Designing a minibinder against dTDP-4-dehydrorhamnose 3,5-epimerase

This site on bacterial dTDP-4-dehydrorhamnose 3,5-epimerase mixes prolines, leucines and aromatic rings with charged side chains and exposed backbone. A binder has to cover the nonpolar surface without leaving polar groups cut off from both water and a partner. Every structure and binding outcome here comes from computation rather than experiment.

Target sequence: MHTKNALDAQNLQIETNKAMKFHPTPLKDAFLVELDRRGDQRGFFARLFCEQEFAVAGLSGRFVQVNNSLTAKRGTLRGLHYQLPPAAETKLVRCVRGAFYDVILDLRPDSPTYGQSFGAELDDENRLMMYVPRGFAHGFVTLRDDTEALYLVDASYAPAQERGVRFDDPRFAVAWPITPAEVSDKDRAWPDFDPKYHGSDQLRGLP

Starting binder sequence: LSPENRKIFESFVELQTRIPQGMLKRILGQYQEALRSGDPDAMSEKEFKDEVAMAGKLFAGNVAALLEALEAEDAAAQ

Predicted starting complex, target first:
């Protein structure tokens, strides 16, 4: 009879088809990523990122920073943010604690889903992650107090390339599950969508 | 739908079924806690009703949007 540790090691070496699931979203190139949780009554283990699994799925895996945020109050909105080339960024976003409604918006003018948004609750029970391609704006509204987000990015913060779309911009009509109670001055002040300001031509052709 | 895109749709619907179940459980729990605590900053009855209604709308919209996207993909691939 094998011990549990021996079986786990043998399984890890043999199981090449046990992997995270990459669920297409309605938006081109964006995915919900479902963990392959392994465990029992003591808890579970799951990979949050694996370069090989992302590569098999055809997704970028060259993350250079991992960021963590804590947001104290339910109903706090952050976003919708992106960066223009050459600092365009891919994000992999998860909730460590609490819950937030995560929203992505496809701003690539040559995309079949240009101007469309998609949202999902990410929380500490479903442990889903959002894969946000370059050329998407990203934001969220917290659904619990003391909500922690963790996200990986493949480009560093570049203030000259930073842009935002206001959460209530009528051009996109993003549907939020609650009315945001708190929004930073910066996020409240993004201009109405303007292809020149928002850099639409620079987002053309992004994967 | 093509057989390939039918499987994608079915997998997404299965996932989407679990997401709104979690959303509704959270919403109900928050409202029940608000009633027990009496905290005026906690979830109001209006917020509860609005959030329940919006959860249903978002679920239906996500499913419809994926179906439309997959239908368009199949049409373009012919």
């Amino acid at each position: 009879m094998h011990t549990k540790n021996a079986l786990d090691a043998q399984n890890l070496q043999i199981e090449t088809n046990k992997a995270m699931k990459f669920h297409p979203t309605p938006l081109k190139d964006a995915f919900l990523v479902e963990l392959d949780r392994r465990g029992d009554q003591r808890g579970f283990f799951a990979r949050l990122f694996c370069e090989q699994e992302f590569a098999v799925a055809g997704l970028s895996g060259r993350f250079v920073q991992v960021n963590n945020s804590l947001t104290a109050k339910r109903g706090t909105l952050r976003g919708l943010h992106y960066q223009l080339p050459p600092a365009a960024e891919t994000k992999l976003v998860r909730c460590v604690r609490g819950a937030f409604y995560d929203v992505i918006l496809d701003l690539r003018p040559d995309s079949p889903t240009y101007g469309q948004s998609f949202g999902a609750e990410l929380d500490d029970e479903n442990r889903l992650m959002m894969y946000v391609p370059r050329g998407f704006a990203h934001g969220f509204v917290t659904l619990r107090d003391d909500t922690e987000a963790l996200y990986l990015v493949d480009a560093s913060y570049a203030p000259a390339q930073e842009r935002g779309v206001r959460f209530d911009d009528p051009r996109f009509a993003v549907a939020w599950p609650i009315t945001p109670a708190e929004v930073s001055d910066k996020d409240r002040a993004w201009p109405d969508f303007d292809p020149k300001y928002h850099g639409s031509d620079q987002l053309r052709g992004l994967p | 739908l093509s057989p390939e895109n039918r499987k994608i749709f079915e997998s997404f619907v299965e996932l989407q079924t679990r997401i709104p179940q979690g959303m509704l459980k959270r919403i109900l729990g928050q409202y029940q806690e608000a009633l027990r605590s009496g905290d005026p900053d906690a979830m109001s009855e209006k917020e509860f009703k609005d959030e329940v209604a919006m959860a249903g709308k978002l679920f239906a919209g996500n499913v419809a949007a994926l179906l439309e996207a997959l239908e368009a993909e199949d049409a373009a691939a012919q």

The 78-residue binder meets the target with two helices joined by a loop. Each mutant is made from the working design, meaning the best so far, and compared with it. Mutations always refer to the binder.

By the model's reckoning, R26L+E51Y is a much weaker binder than the starting design. In helix 1, Arg26 forms a salt bridge with target Glu121 and lies against target Leu143 and Arg144, while leucine holds no steady contact. In helix 2, Tyr51 touches target Ile178 as glutamate does. The lost arginine contacts are a likely cause, though the two mutations are not separated.

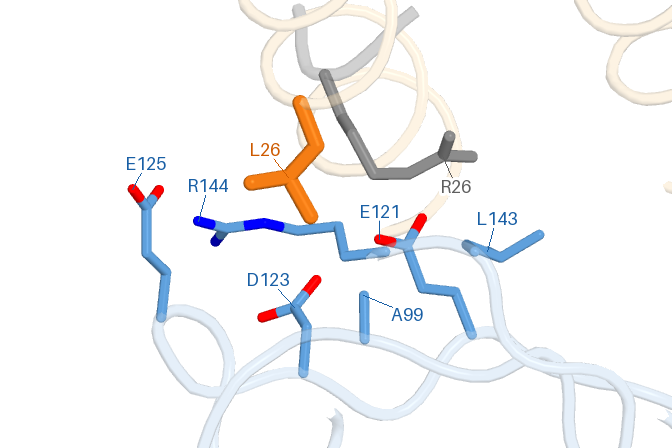
R26L near target Ala99, Glu121, Leu143 and Arg144, with the old side chain gray, the new one orange and target residues blue. Dashes in these pictures mark polar contacts in a single prediction; the discussion ignores those that don't recur across predictions.

Modeling suggests that with N62I the binder loses much of its affinity. Asn62, in helix 2, rests on target Phe118 and hydrogen bonds to the backbone of target Gly119. Isoleucine's side chain cannot make that bond and keeps neither contact. Binder Ile8, Ser11 and Phe12 also lose contacts while the binder's loop gains bonds to target Arg74, suggesting a shifted pose.

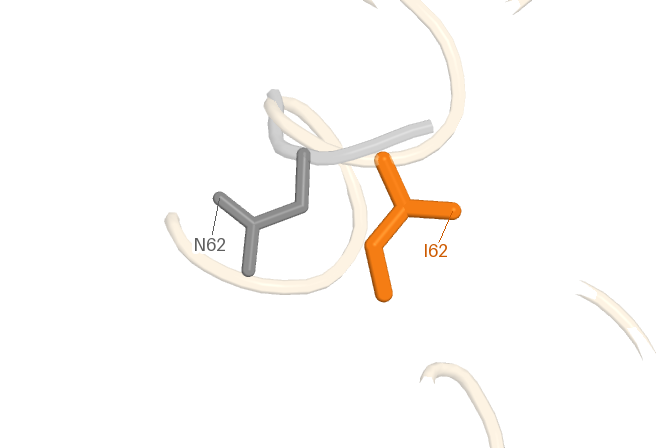
N62I, with the old binder laid onto the new pose and no target residue near enough to draw.

With M43W, the modeled binder appears to bind far less tightly. Met43, in the loop, only grazes target Arg74. Tryptophan packs against that arginine, but binder Phe12 loses target Pro26. Extra bulk in the loop may disturb the seating of helix 1.

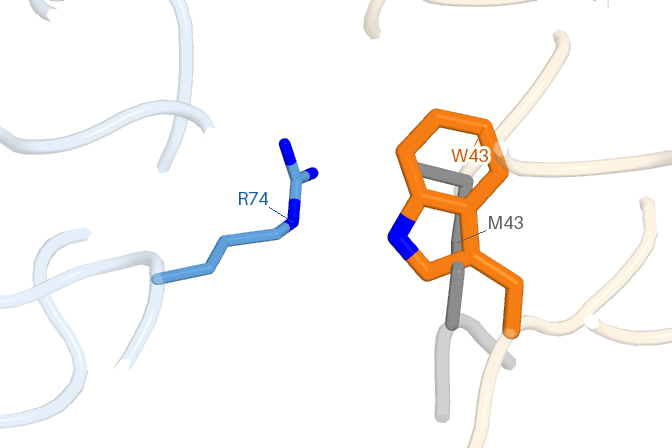
M43W beside target Arg74.

Versus the working design, Q30H+N62D is predicted to bind far worse. Binder Gln30, in helix 1, and Asn62 normally hydrogen bond to the target backbone at Leu143 and Gly119, respectively. The mutant cannot be placed reliably, so its contacts are unknown. Histidine changes the reach and aspartate lacks an amide donor, so either could upset those bonds.

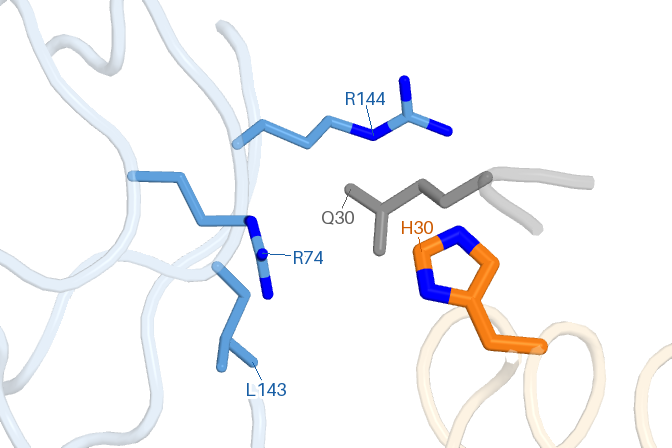
Q30H laid onto the earlier pose, near target Arg74, Leu143 and Arg144.

The L66M mutant is predicted to bind more tightly than the working design. Leu66, in helix 2, touches only target Pro26, whereas the longer, more flexible methionine lies along target Pro24, Thr25 and Pro26. Binder Lys25 gains a salt bridge with target Glu125, and binder Ser11 loses its hydrogen bond to target His23. Wider coverage of the proline patch plausibly drives the gain, and L66M is carried forward.

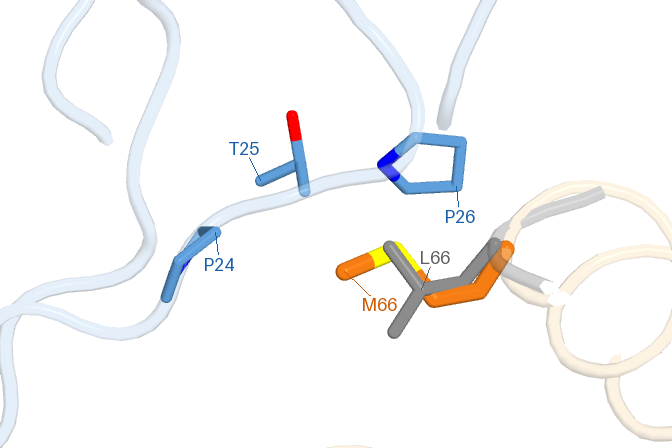
L66M beside target Pro24, Thr25 and Pro26.

By the model's reckoning, M23W+M43Y is a much weaker binder than the working design, which now contains L66M. Met23, in helix 1, lies against target Glu121, and binder Met43 brushes target Arg74. No trustworthy pose emerges for the mutant. Two large rings may be hard to accommodate, but neither can be singled out.

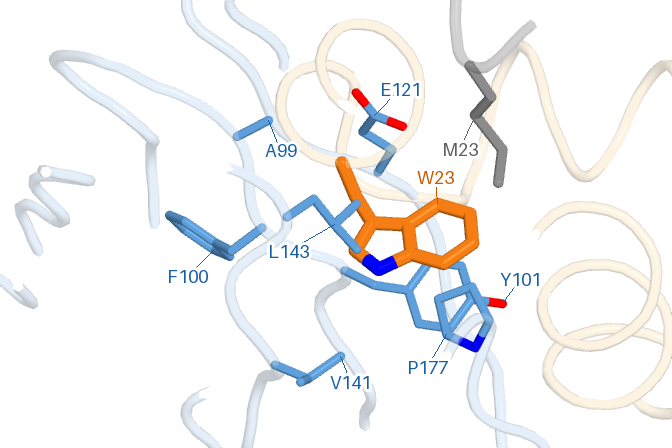
M23W laid onto the earlier pose, near target Tyr101, Glu121, Leu143 and Pro177.

Modeling suggests that Q30N costs the binder affinity. Glutamine reaches the backbone of target Leu143, while asparagine, one carbon shorter, only skims target Leu143 and Arg74. Since the amide is retained, reach seems to be what matters.

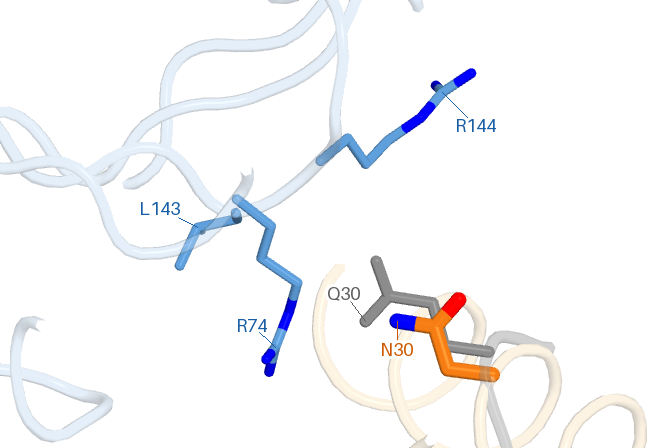
Q30N near target Arg74, Leu143 and Arg144.

With M23H, the modeled binder appears to bind less tightly. Histidine keeps methionine's contact with target Glu121 and adds target Leu143. However, binder Arg26 and Gln30 both lose their hold on that leucine, and Arg26 sits near the like charge of target Arg144. The ring may gain its contact at its neighbors' expense.

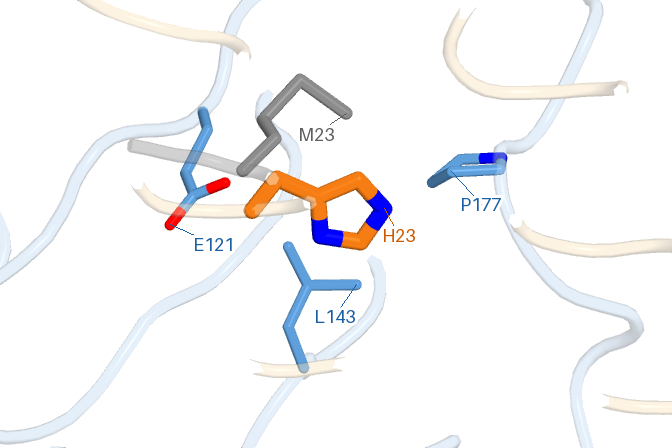
M23H near target Glu121, Leu143 and Pro177.

Versus the working design, A42G is predicted to bind about equally well. Neither alanine nor glycine at this loop position makes lasting contact with the target, which fits a neutral result. The mutation is not kept.

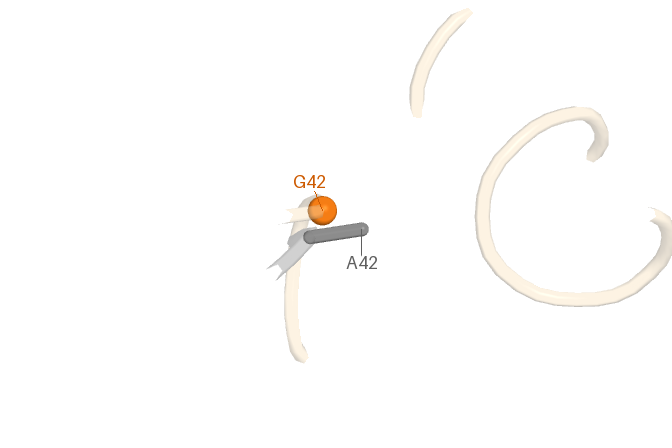
A42G, with no target residue near enough to draw.

The M54V+L58N mutant is expected to bind less tightly than the working design. In helix 2, Val54 preserves methionine's contact with target Pro177. Binder Leu58 packs against target Tyr101, Ala175 and Pro177, and asparagine trades all this for a hydrogen bond to the tyrosine. That is probably a poor exchange on a nonpolar patch, although the smaller valine may also contribute.

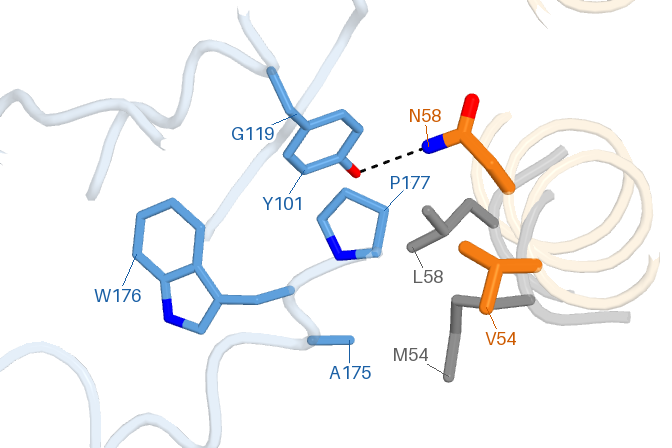
M54V+L58N near target Tyr101, Ala175, Trp176 and Pro177.

By the model's reckoning, Q16F is about as good a binder as the working design. Gln16, in helix 1, scarcely reaches target Leu32 and Phe118, while phenylalanine packs against both and against target Ala120. The contacts do not explain why this brings no gain, and the mutation is not kept.

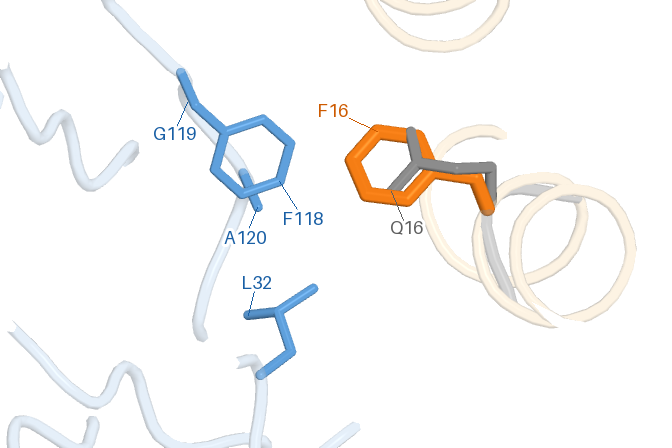
Q16F near target Leu32, Phe118 and Ala120.

Modeling suggests that with K25R+N62Y the binder roughly retains its affinity. Tyr62 keeps asparagine's contact with target Phe118 and its bond to the Gly119 backbone, and adds a hydrogen bond to target Tyr101. In helix 1, Arg25 loses lysine's salt bridge to target Glu125. The effects may cancel, or both may be small. Neither mutation is kept.

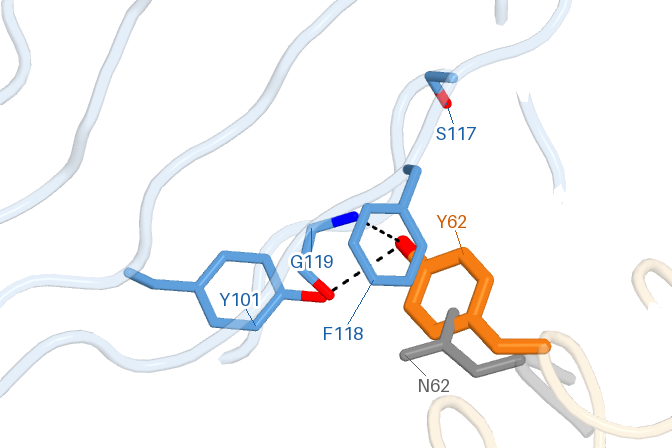
N62Y near target Tyr101, Phe118 and Gly119.

With L15F+R26Y, the modeled binder appears to bind less tightly. Phe15, in helix 1, covers target His23, Leu32 and Leu128 just as leucine does. Binder Tyr26 lies against target Arg74 and Arg144 but gives up the salt bridge to target Glu121, and binder Gln30 loses its backbone bond. Position 26 is the likelier cause, though binder Ile8 also leaves target Pro24 and L15F may share the cost.

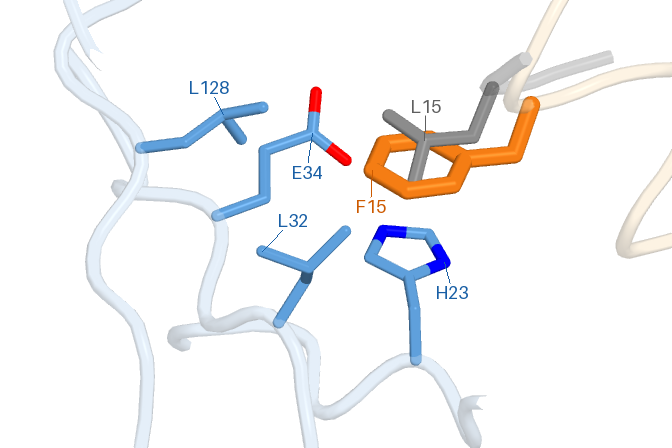
L15F near target His23, Leu32, Glu34 and Leu128.

Versus the working design, R26S is predicted to bind worse. Short, neutral serine loses the salt bridge to target Glu121 and hardly reaches target Leu143 and Arg144. New contacts from binder Met23 and Gln30 apparently fail to compensate. This single mutation gives the clearest evidence for arginine's value here.

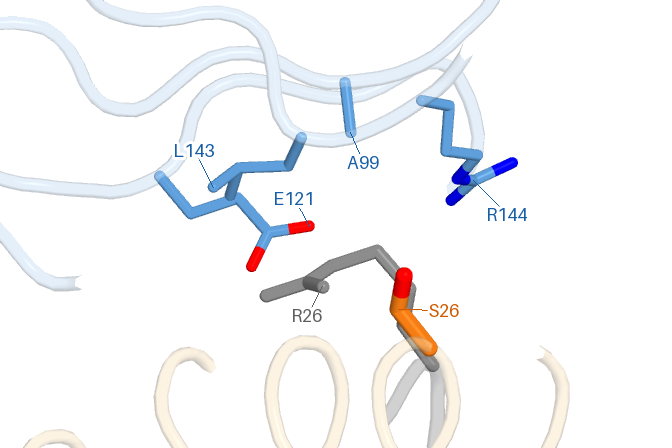
R26S near target Glu121, Leu143 and Arg144.

The M43D mutant is expected to bind less tightly than the working design. Aspartate could in principle pair with target Arg74, but it loses even methionine's light touch, and binder Gln30 hydrogen bonds to that arginine instead. These small changes do not clearly explain the loss.

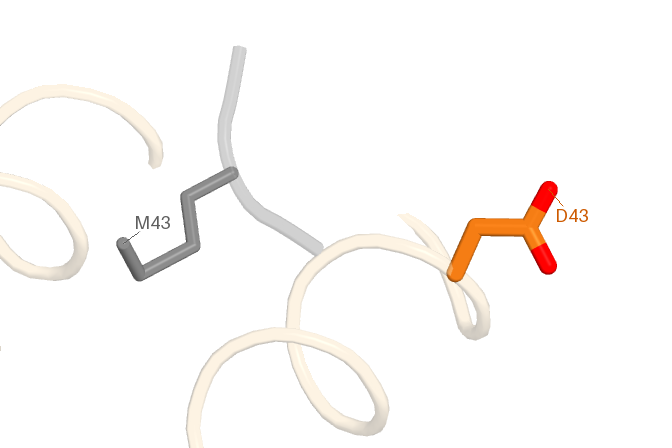
M43D, with the old binder laid onto the new pose and no target residue near enough to draw.

By the model's reckoning, Q16E+P20L is a stronger binder than the working design. Glu16 only grazes target Phe118, where glutamine grazes target Leu32 too, and binder position 20 has no steady contact before or after. The contacts thus offer no explanation. Replacing proline restores a backbone NH and may steady helix 1, but neither mutation is tested alone. Both are carried forward.

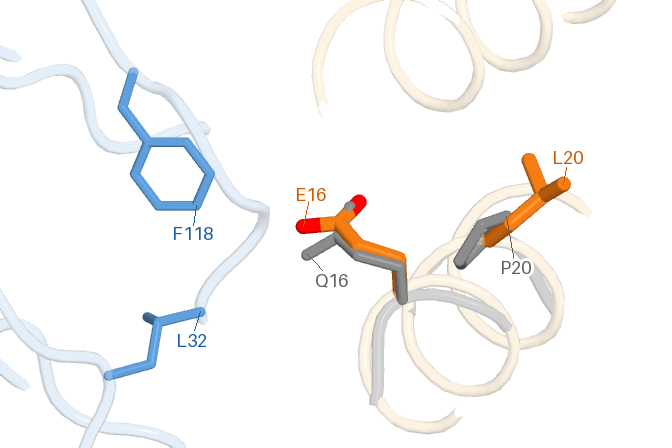
Q16E+P20L near target Leu32 and Phe118.

Modeling suggests that with R18L+R26W the binder loses affinity relative to this new working design. In helix 1, Leu18 drops arginine's salt bridge to target Glu34, and Trp26 loses target Glu121 and Leu143, keeping only Arg144. The binder's Lys25 salt bridge and Gln30 backbone bond also disappear. Losing these polar pairings probably outweighs any relief of repulsion between binder Arg26 and target Arg74.

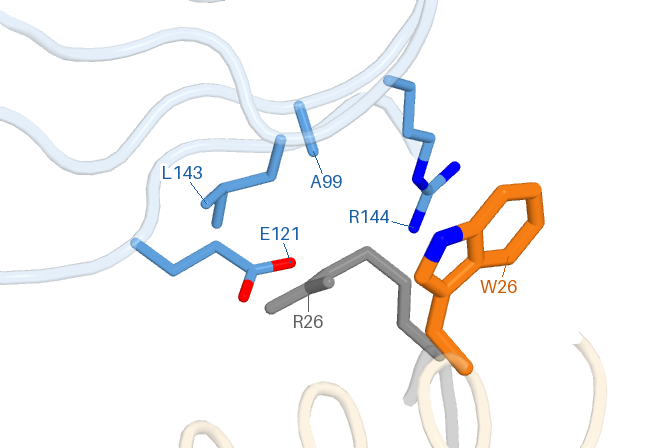
R26W near target Glu121, Leu143 and Arg144.

The best design overall is Q16E+P20L+L66M. It has a confidently modeled interface and is predicted to bind far better than the starting design.

Final binder sequence: LSPENRKIFESFVELETRILQGMLKRILGQYQEALRSGDPDAMSEKEFKDEVAMAGKLFAGNVAAMLEALEAEDAAAQ

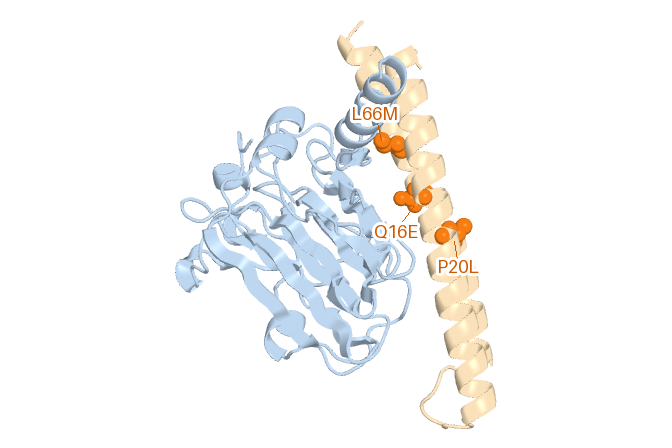
The whole final complex, with the target pale blue, the binder pale orange and the side chains of Q16E+P20L+L66M as orange spheres.

The predictions favor nonpolar side chains over this target's prolines and rings. Binder Met66 spans target Pro24 to Pro26, supported by binder Ile8, Phe12, Ala65 and Ala69. Binder Leu15 and Ile19 cover the area around target Leu128, while binder Met54 and Leu58 cover target Pro177.

Among polar contacts, they favor a long cation at binder position 26 for target Glu121, glutamine's reach at 30 for the target Leu143 backbone, and a hydrogen-bonding side chain at 62 for the target Gly119 backbone, either asparagine or possibly tyrosine. Binder Arg18, Lys25 and Glu51 add salt bridges to target Glu34, Glu125 and Arg74, though their separate worth is untested. Glu16 and Leu20 are favored as a pair.

The predictions argue against replacing the binder's methionines at 23 and 43 with rings, putting aspartate at 43, shortening Gln30, or trading Arg26 or Asn62 for side chains that cannot keep their polar bonds. An added contact is no guarantee of a gain, especially when others are lost with it.